# Reading a minibinder interface on dihydrofolate reductase

The surface covered here belongs to a bacterial dihydrofolate reductase and is built from several loops and parts of its helices. An 89-residue minibinder lies across it, making contact mostly through its strands and the loops beside them. None of these binders has been made or assayed, so every structure and every effect on binding is a computed prediction.

Target sequence: MIRSIIVAQSENRAIGINNTLPWHLPADLKRFKAITMGHHMIMGRKTYESIGNPLPGRTSIVVTRNKDLVFAGCTMAHSLAEAFEIAQNNNDSEAFVIGGAELIKEAINSCDKLYLTTIHQNFEGDTFLDALASDWKETEHVVHAPDDKNAYSYSFITYEK

Starting binder: MKLEKFKEKLKEYLKKVDDSGNFKLFINKEGDFVPFNASFFVDGEKRLISARLKKEEDGEYSVVIFNLYDLDGEFFEDEADEILKKLLN

Modelled complex:
């Protein structure tokens, strides 16, 4: 099973401000759906609460230290390793860590693939990704100009180890 | 239109329609543009508003973008137009 991360960042590597995104980029949401459909999505409690419900056609695994916490329609896990094990035991071909920031930072050390959206603008943030280590190799890079629905220039970039 | 009037009208709309009790509104500055990014819940479903106001030469603002969409990136264009009409009245 491929262990993947999917995340969006700004040019200055901001990934959040005040538990929200400093941008709206509908094209990124469409790409996110296309990539994750039919797969397991691994997320923290706050990320799930921000989504509000399980997303159709995708299996939600919520990682929490609270062993008593249960969300309807979700699978609960108590570590990133357990979450990946659940996805593998369900015969998934690829599982995706989607957030929050602390879970993504942990996952970068143990995942095989990174789907990165870079918005080509600096944004104020309170949460940032580190620069990627040199052992991440870029395998795909698609640049998009702004349009009437997407106010920024952005790139969809795939990294593999 | 005055920037503060648009801001207050959007907040009033979100307070009225959001069924979660915890809508989010983030307002930024990008030169002559003021982006507004909101998220809220209607019937348990998350909705996103992306708006951009542009400062014109007379110091008033025009709405250059107003979109309503969901977590799959699907747009609700007719509903967005109706919301915007309410905000501009």
């Amino acid at each position: 099973m491929i262990r993947s991360i999917i995340v969006a960042q700004s040019e200055n590597r901001a990934i959040g401000i005040n538990n929200t995104l400093p941008w709206h980029l509908p094209a990124d949401l469409k790409r996110f759906k296309a990539i994750t459909m039919g797969h397991h999505m691994i997320m923290g409690r706050k990320t799930y609460e921000s989504i509000g419900n399980p997303l159709p056609g995708r299996t939600s695994i919520v990682v929490t230290r609270n062993k008593d916490l249960v969300f309807a329609g979700c699978t609960m896990a108590h570590s990133l390793a357990e979450a990946f094990e659940i996805a593998q035991n369900n015969n998934d071909s690829e599982a995706f860590v989607i957030g929050g920031a602390e879970l993504i930072k942990e996952a970068i050390n143990s995942c095989d693939k990174l789907y990165l959206t870079t918005i080509h603008q600096n944004f104020e943030g309170d949460t940032f990704l580190d620069a990627l280590a040199s052992d991440w190799k870029e395998t795909e890079h698609v640049v998009h100009a702004p349009d009437d629905k997407n106010a920024y220039s952005y790139s969809f970039i795939t990294y593999e180890k | 239109m005055k920037l503060e009037k648009f801001k207050e009208k959007l907040k009033e709309y979100l307070k009225k329609v959001d069924d979660s009790g915890n809508f989010k509104l983030f307002i930024n500055k990008e030169g002559d543009f003021v982006p507004f990014n909101a998220s809220f819940f209607v019937d348990g479903e998350k909705r996103l508003i992306s708006a951009r106001l542009k400062k014109e030469e007379d110091g008033e603002y025009s709405v250059v973008i107003f979109n309503l969409y969901d977590l799959d990136g699907e747009f609700f264009e007719d509903e967005a137009d109706e919301i915007l009409k309410k905000l501009l009245n």

Swaps are always in the binder. Each variant is built on the incumbent, the best design so far, and compared with it.

## The helix faces around target P26 and I51

Q: Variant 1 swaps D to E at position 19 and Y to M at position 69. D19 has no steady contact, while Y69, on strand 4, hydrogen-bonds to target H24 and packs against H24, P26 and L29. Should I worry about binding?

A: No, it is predicted to improve, and this variant becomes the incumbent. M69 keeps P26 and L29 but gives up H24, and E19 still has no steady partner. Flexible, nonpolar methionine may suit this greasy spot, though neither swap is tested alone.

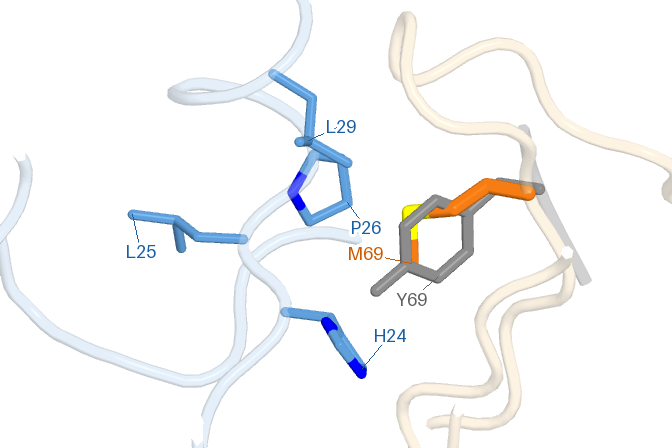
Y to M at position 69 beside target H24, P26 and L29, with the old side chain gray, the new one orange and target residues blue. Here and below, any dashes link polar atoms that lie close in one sampled model; the description keeps to bonds found in a majority of the models.

Q: Variant 2 swaps I to A at position 65, L to R at position 71 and F to Y at position 75. I65 rests on target D148 and A151, L71 on I51 and L55, and F75 on P26 and K149. Is this an upgrade?

A: No, a large predicted downgrade. A65 loses steady contact, R71 keeps only L55, and Y75 retains both partners. Lost packing and a charge on a hydrophobic patch are both plausible causes.

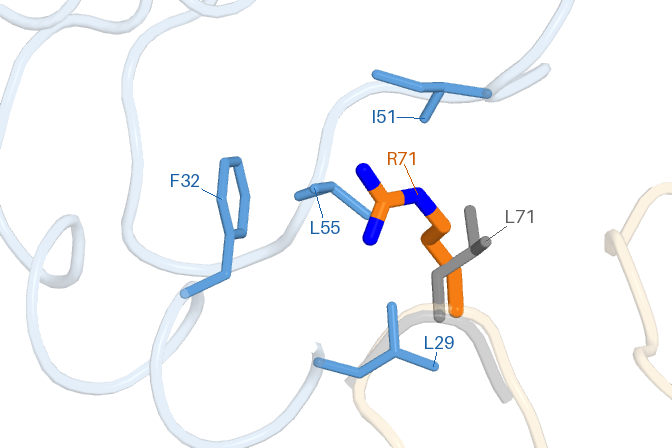
L to R at position 71, with target L29, F32, I51 and L55.

Q: Variant 3 swaps I to Y at position 65 and G to A at position 73. I65 packs against target D148 and A151, and the backbone of loop residue G73 hydrogen-bonds to target K30. True or false: this costs binding.

A: True, the predicted loss is large. No reliable bound structure emerges, so contacts cannot explain it. Tyrosine may be too bulky, or the loop may need glycine's backbone freedom.

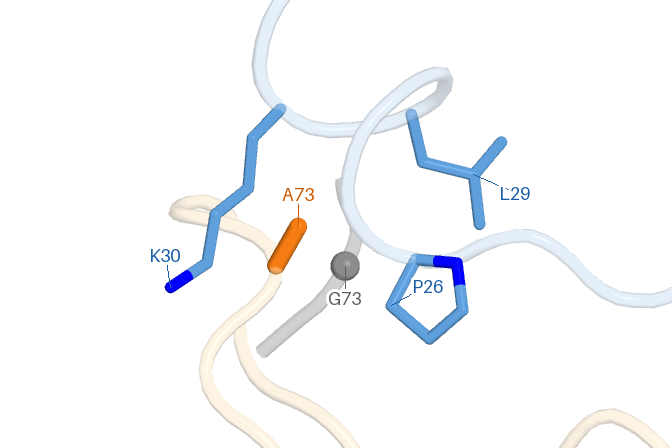
G to A at position 73, with target P26, L29 and K30.

Q: Variant 4 swaps L to M at position 71, where the leucine sits in a loop against target I51 and L55. Might that wreck binding?

A: No, predicted binding is about the same, and the incumbent stays. M71 touches both residues, as suits a nonpolar side chain of similar size.

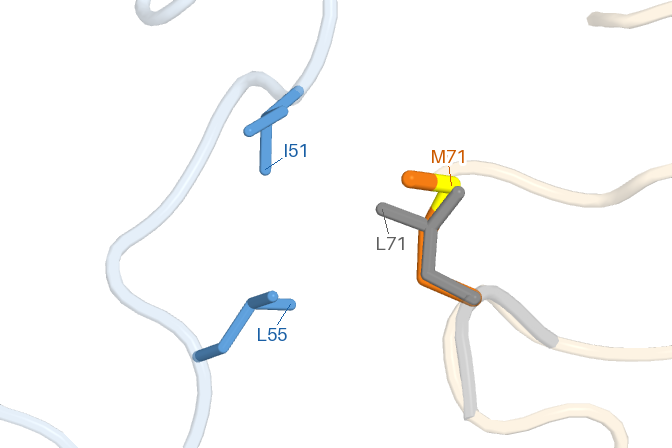
L to M at position 71, with target I51 and L55.

Q: Variant 5 swaps L to F at position 71, again replacing the leucine on target I51 and L55. Is that an upgrade?

A: No, it is modelled as a steep downgrade. F71 keeps both partners and adds target L29, but hydrogen bonds from binder G44 to target N53 and from binder K46 to target S50 disappear. The rigid ring probably shifts the neighboring interface in a way that leucine and methionine do not.

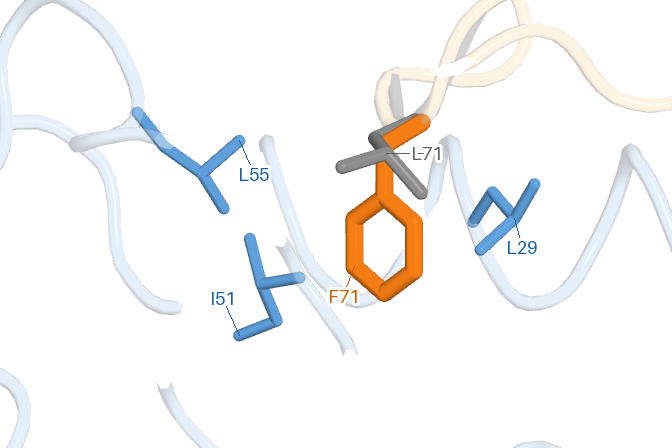
L to F at position 71, with target L29, I51 and L55.

Q: Variant 6 swaps L to A at position 48, on strand 3, where the leucine packs against target H24. True or false: some binding is lost.

A: True, much of it, by prediction. A48 still touches H24, and binder E30 loses a hydrogen bond to target Q121. These changes hardly explain so large a drop, but alanine may leave a gap that leucine filled.

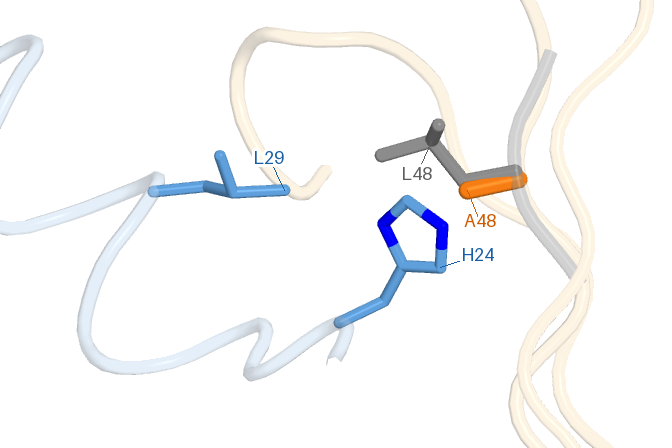
L to A at position 48, with target H24 and L29.

Q: Variant 7 swaps L to A at position 71 and D to V at position 72. L71 covers target I51 and L55, while D72 lies against target K33 and forms a salt bridge with R58. Is there cause for concern?

A: Yes, binding is expected to be far worse, and the model finds no convincing placement. Removing a hydrophobic anchor and a charge pair together is a likely cause, though their shares are unknown.

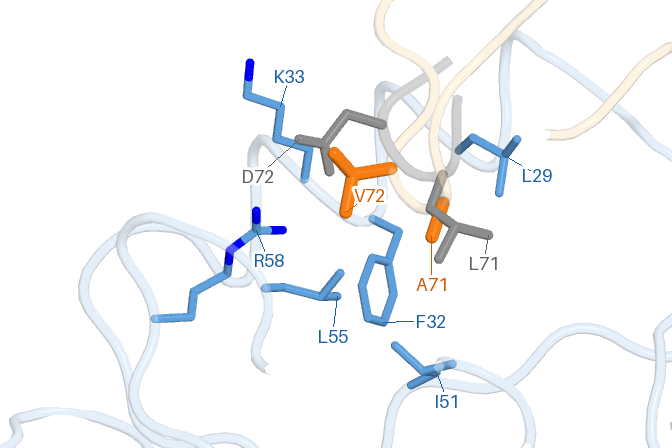
L to A at position 71 and D to V at position 72, with target L29, K33, I51, L55 and R58.

## The outer loops and their neighbors

Q: Variant 8 swaps E to D at position 30, on strand 1, where the glutamate touches and hydrogen-bonds to target Q121. Is it an upgrade?

A: Yes, a predicted upgrade, and the new incumbent. D30 still touches Q121 without the hydrogen bond, while binder S50 and M69 gain packing against target H24. The shorter acid may let the sheet settle more closely.

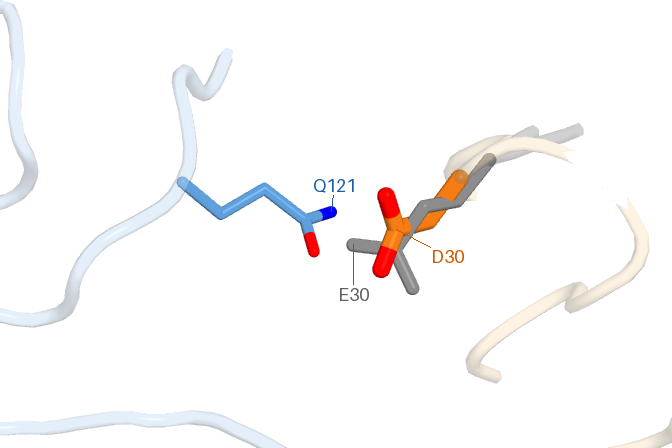
E to D at position 30, with target Q121.

Q: Variant 9 swaps L to S at position 48 and I to A at position 65. L48 now packs against target H24 and L29, and I65 against D148 and A151. True or false: binding suffers.

A: True, computed binding falls sharply, and the docked arrangement is too uncertain to read. Both swaps strip away nonpolar bulk, and the result agrees with the earlier cost of shrinking position 48.

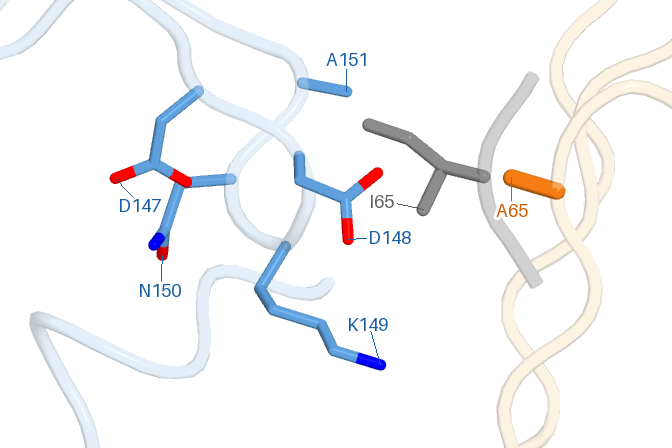
I to A at position 65, with target D148, K149 and A151.

Q: Variant 10 swaps K to R at position 24, F to V at position 26 and A to L at position 38. K24 touches target T20, F26 covers I17, T20 and P22, and the A38 backbone hydrogen-bonds to target H24. Should I be worried?

A: Yes, predicted binding is much weaker. R24 and L38 keep their contacts, but V26 loses T20. Binder S50, I65 and N67 also lose contacts, suggesting a wider shift that cannot be pinned on one swap.

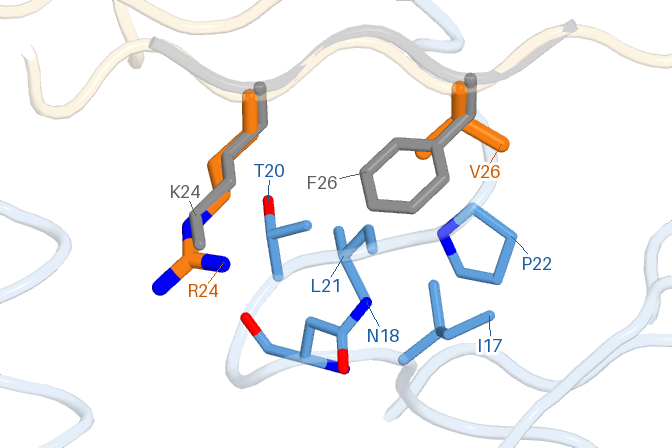
K to R at position 24 and F to V at position 26, with target I17, T20 and P22.

Q: Variant 11 swaps I to M at position 65, on strand 4 against target D148 and A151. Is this an upgrade?

A: No, more of a sidegrade in the model, so it is not kept. M65 adds target K149, while binder S50, R52 and M69 each lose a contact. A medium-sized nonpolar side chain appears sufficient here.

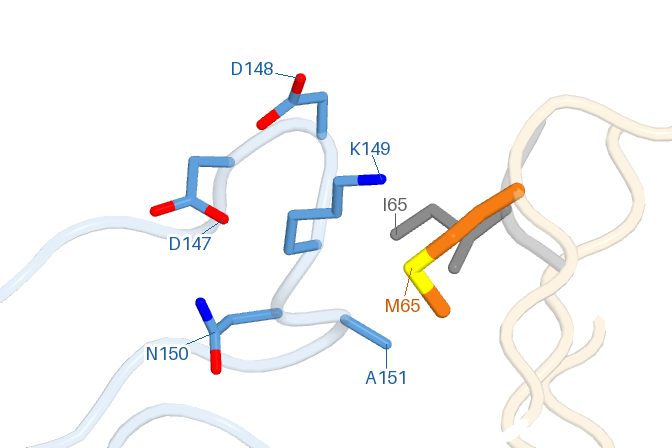
I to M at position 65, with target D148, K149 and A151.

Q: Variant 12 swaps P to V at position 35, on strand 2, where the proline rests on target Y152. True or false: this gives up binding.

A: False, it is predicted to gain binding and becomes the incumbent. V35 touches target A151 as well as Y152, although binder S50 and R52 each lose a contact. The added packing may help, as may replacing proline, which fits poorly in strands.

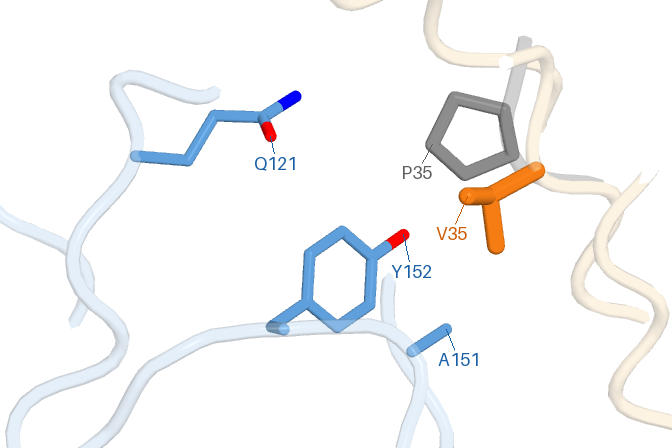
P to V at position 35, with target Q121, A151 and Y152.

Q: Variant 13 swaps I to A at position 65 and D to S at position 72. I65 now contacts target D148, K149 and A151, while D72 touches K33 and pairs with R58. Could this hurt?

A: Yes, binding is predicted to worsen. A65 only grazes D148, and S72 keeps K33 but loses the salt bridge. New polar contacts from binder N67 and E77 apparently do not compensate, though the two swaps' effects cannot be separated.

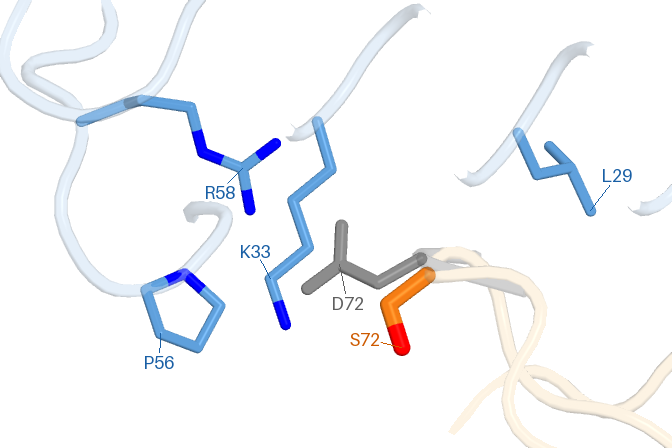
D to S at position 72, with target K33 and R58.

## Across the binder's sheet

Q: Variant 14 swaps G to L at position 44 and E to I at position 45. The backbone of loop residue G44 hydrogen-bonds to target N53, which E45 only brushes. Is it an upgrade?

A: No, a predicted downgrade. The hydrogen bond goes, and both new residues scarcely reach N53. The turn may need glycine, and greasy side chains probably gain little beside a polar asparagine.

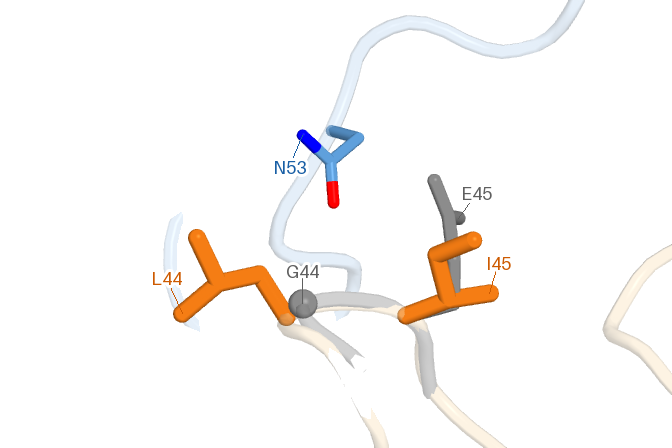
G to L at position 44 and E to I at position 45, with target N53.

Q: Variant 15 swaps F to S at position 41 and V to I at position 64. F41, on strand 2, lies against target G52, and V64 skims D148. True or false: binding is lost.

A: False, predicted binding is roughly retained, and the incumbent stands. Neither new residue makes steady contact, while binder E74 gains a salt bridge with target K30. The ring may contribute little, or that new bridge may offset its loss.

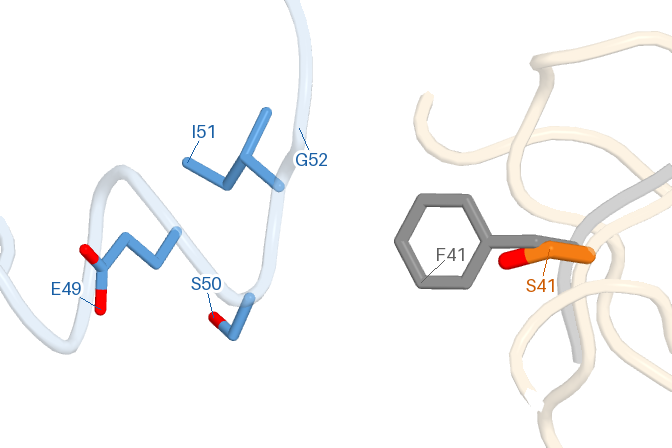
F to S at position 41, with target S50, I51 and G52.

Q: Variant 16 swaps N to V at position 67, where the strand 4 asparagine hydrogen-bonds to the backbone of target K149. Should that worry me?

A: No, the model leaves binding about where it was, and the swap is not adopted. V67 packs against K149, and this nonpolar contact may stand in for the hydrogen bond.

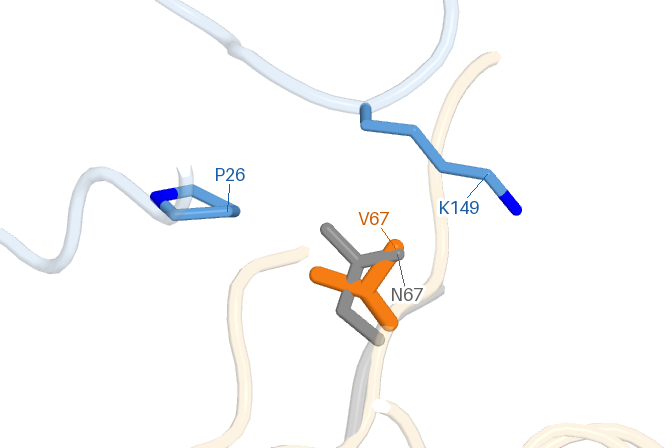
N to V at position 67, with target P26 and K149.

Q: Variant 17 swaps V to D at position 35, S to A at position 50 and M to L at position 69. V35 touches target A151 and Y152, S50 hydrogen-bonds to the H24 backbone, and M69 covers H24, P26 and L29. Is this an upgrade?

A: Yes, a computed upgrade that takes over as incumbent. D35 touches and hydrogen-bonds to Y152, A50 packs against H24, and L69 keeps only P26. Binder F26 also reaches target L21. The acid may suit the tyrosine's hydroxyl, but the credit belongs to the three swaps together.

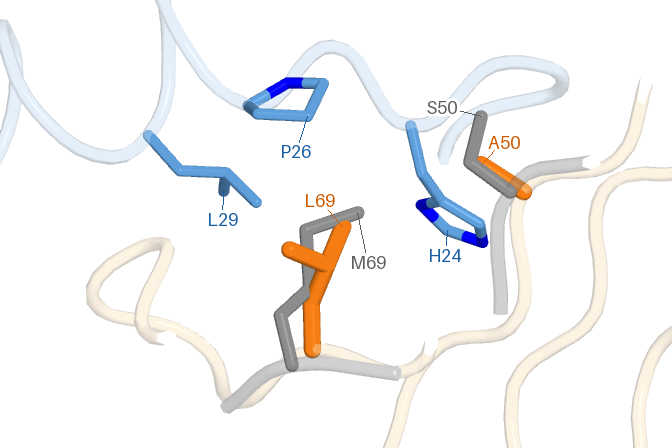
S to A at position 50 and M to L at position 69, with target H24, P26 and L29.

Q: Variant 18 swaps K to H at position 24, on strand 1, where the lysine leans on target T20. True or false: this weakens binding.

A: False, predicted binding is essentially unchanged, and the incumbent stays. The histidine also touches T20, suggesting that this contact does not depend on lysine's charge.

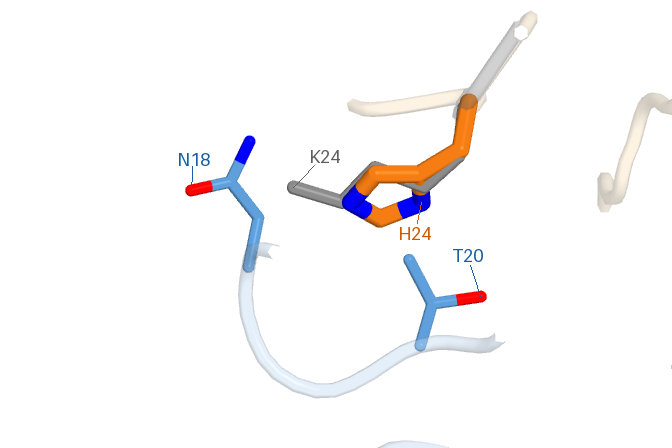
K to H at position 24, with target N18 and T20.

## What the target asks of a binder

The best design overall is variant 17, predicted to bind far better than the start, with a confidently modelled interface. It carries D to E at position 19, E to D at position 30, P to D at position 35, S to A at position 50 and Y to L at position 69.

Final binder: MKLEKFKEKLKEYLKKVDESGNFKLFINKDGDFVDFNASFFVDGEKRLIAARLKKEEDGEYSVVIFNLLDLDGEFFEDEADEILKKLLN

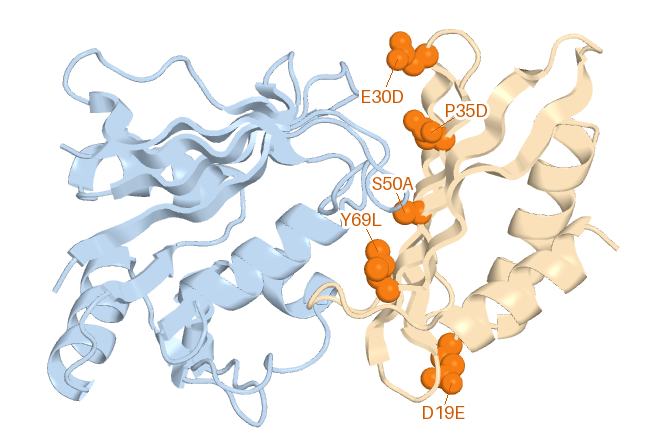
The final complex, with the target pale blue, the binder pale orange and side chains that differ from the start as orange spheres.

The predictions favor medium-sized nonpolar side chains at the main anchors: leucine at binder position 48 against target H24 and L29, leucine or methionine at position 71 against I51 and L55, and isoleucine or methionine at position 65 against D148 and A151. With less certainty, since they change only alongside other swaps, they favor leucine or methionine at position 69 on target P26, phenylalanine at position 26 over I17 and P22, and alanine at position 50 beside H24.

Around these anchors, the predictions favor aspartate at binder position 30 near target Q121, and valine or aspartate over proline at position 35 near Y152. The best design also keeps D72 paired with target R58, and glycines at positions 44 and 73, whose backbones bond to target N53 and K30. Binder positions 24, 41 and 67 appear more tolerant.

The clearest things to avoid are shrinking position 48 and placing phenylalanine at position 71. Every variant that trims position 65 to alanine, removes the acid at position 72 or replaces either of those glycines is also predicted to bind worse, though none of these changes is tested alone.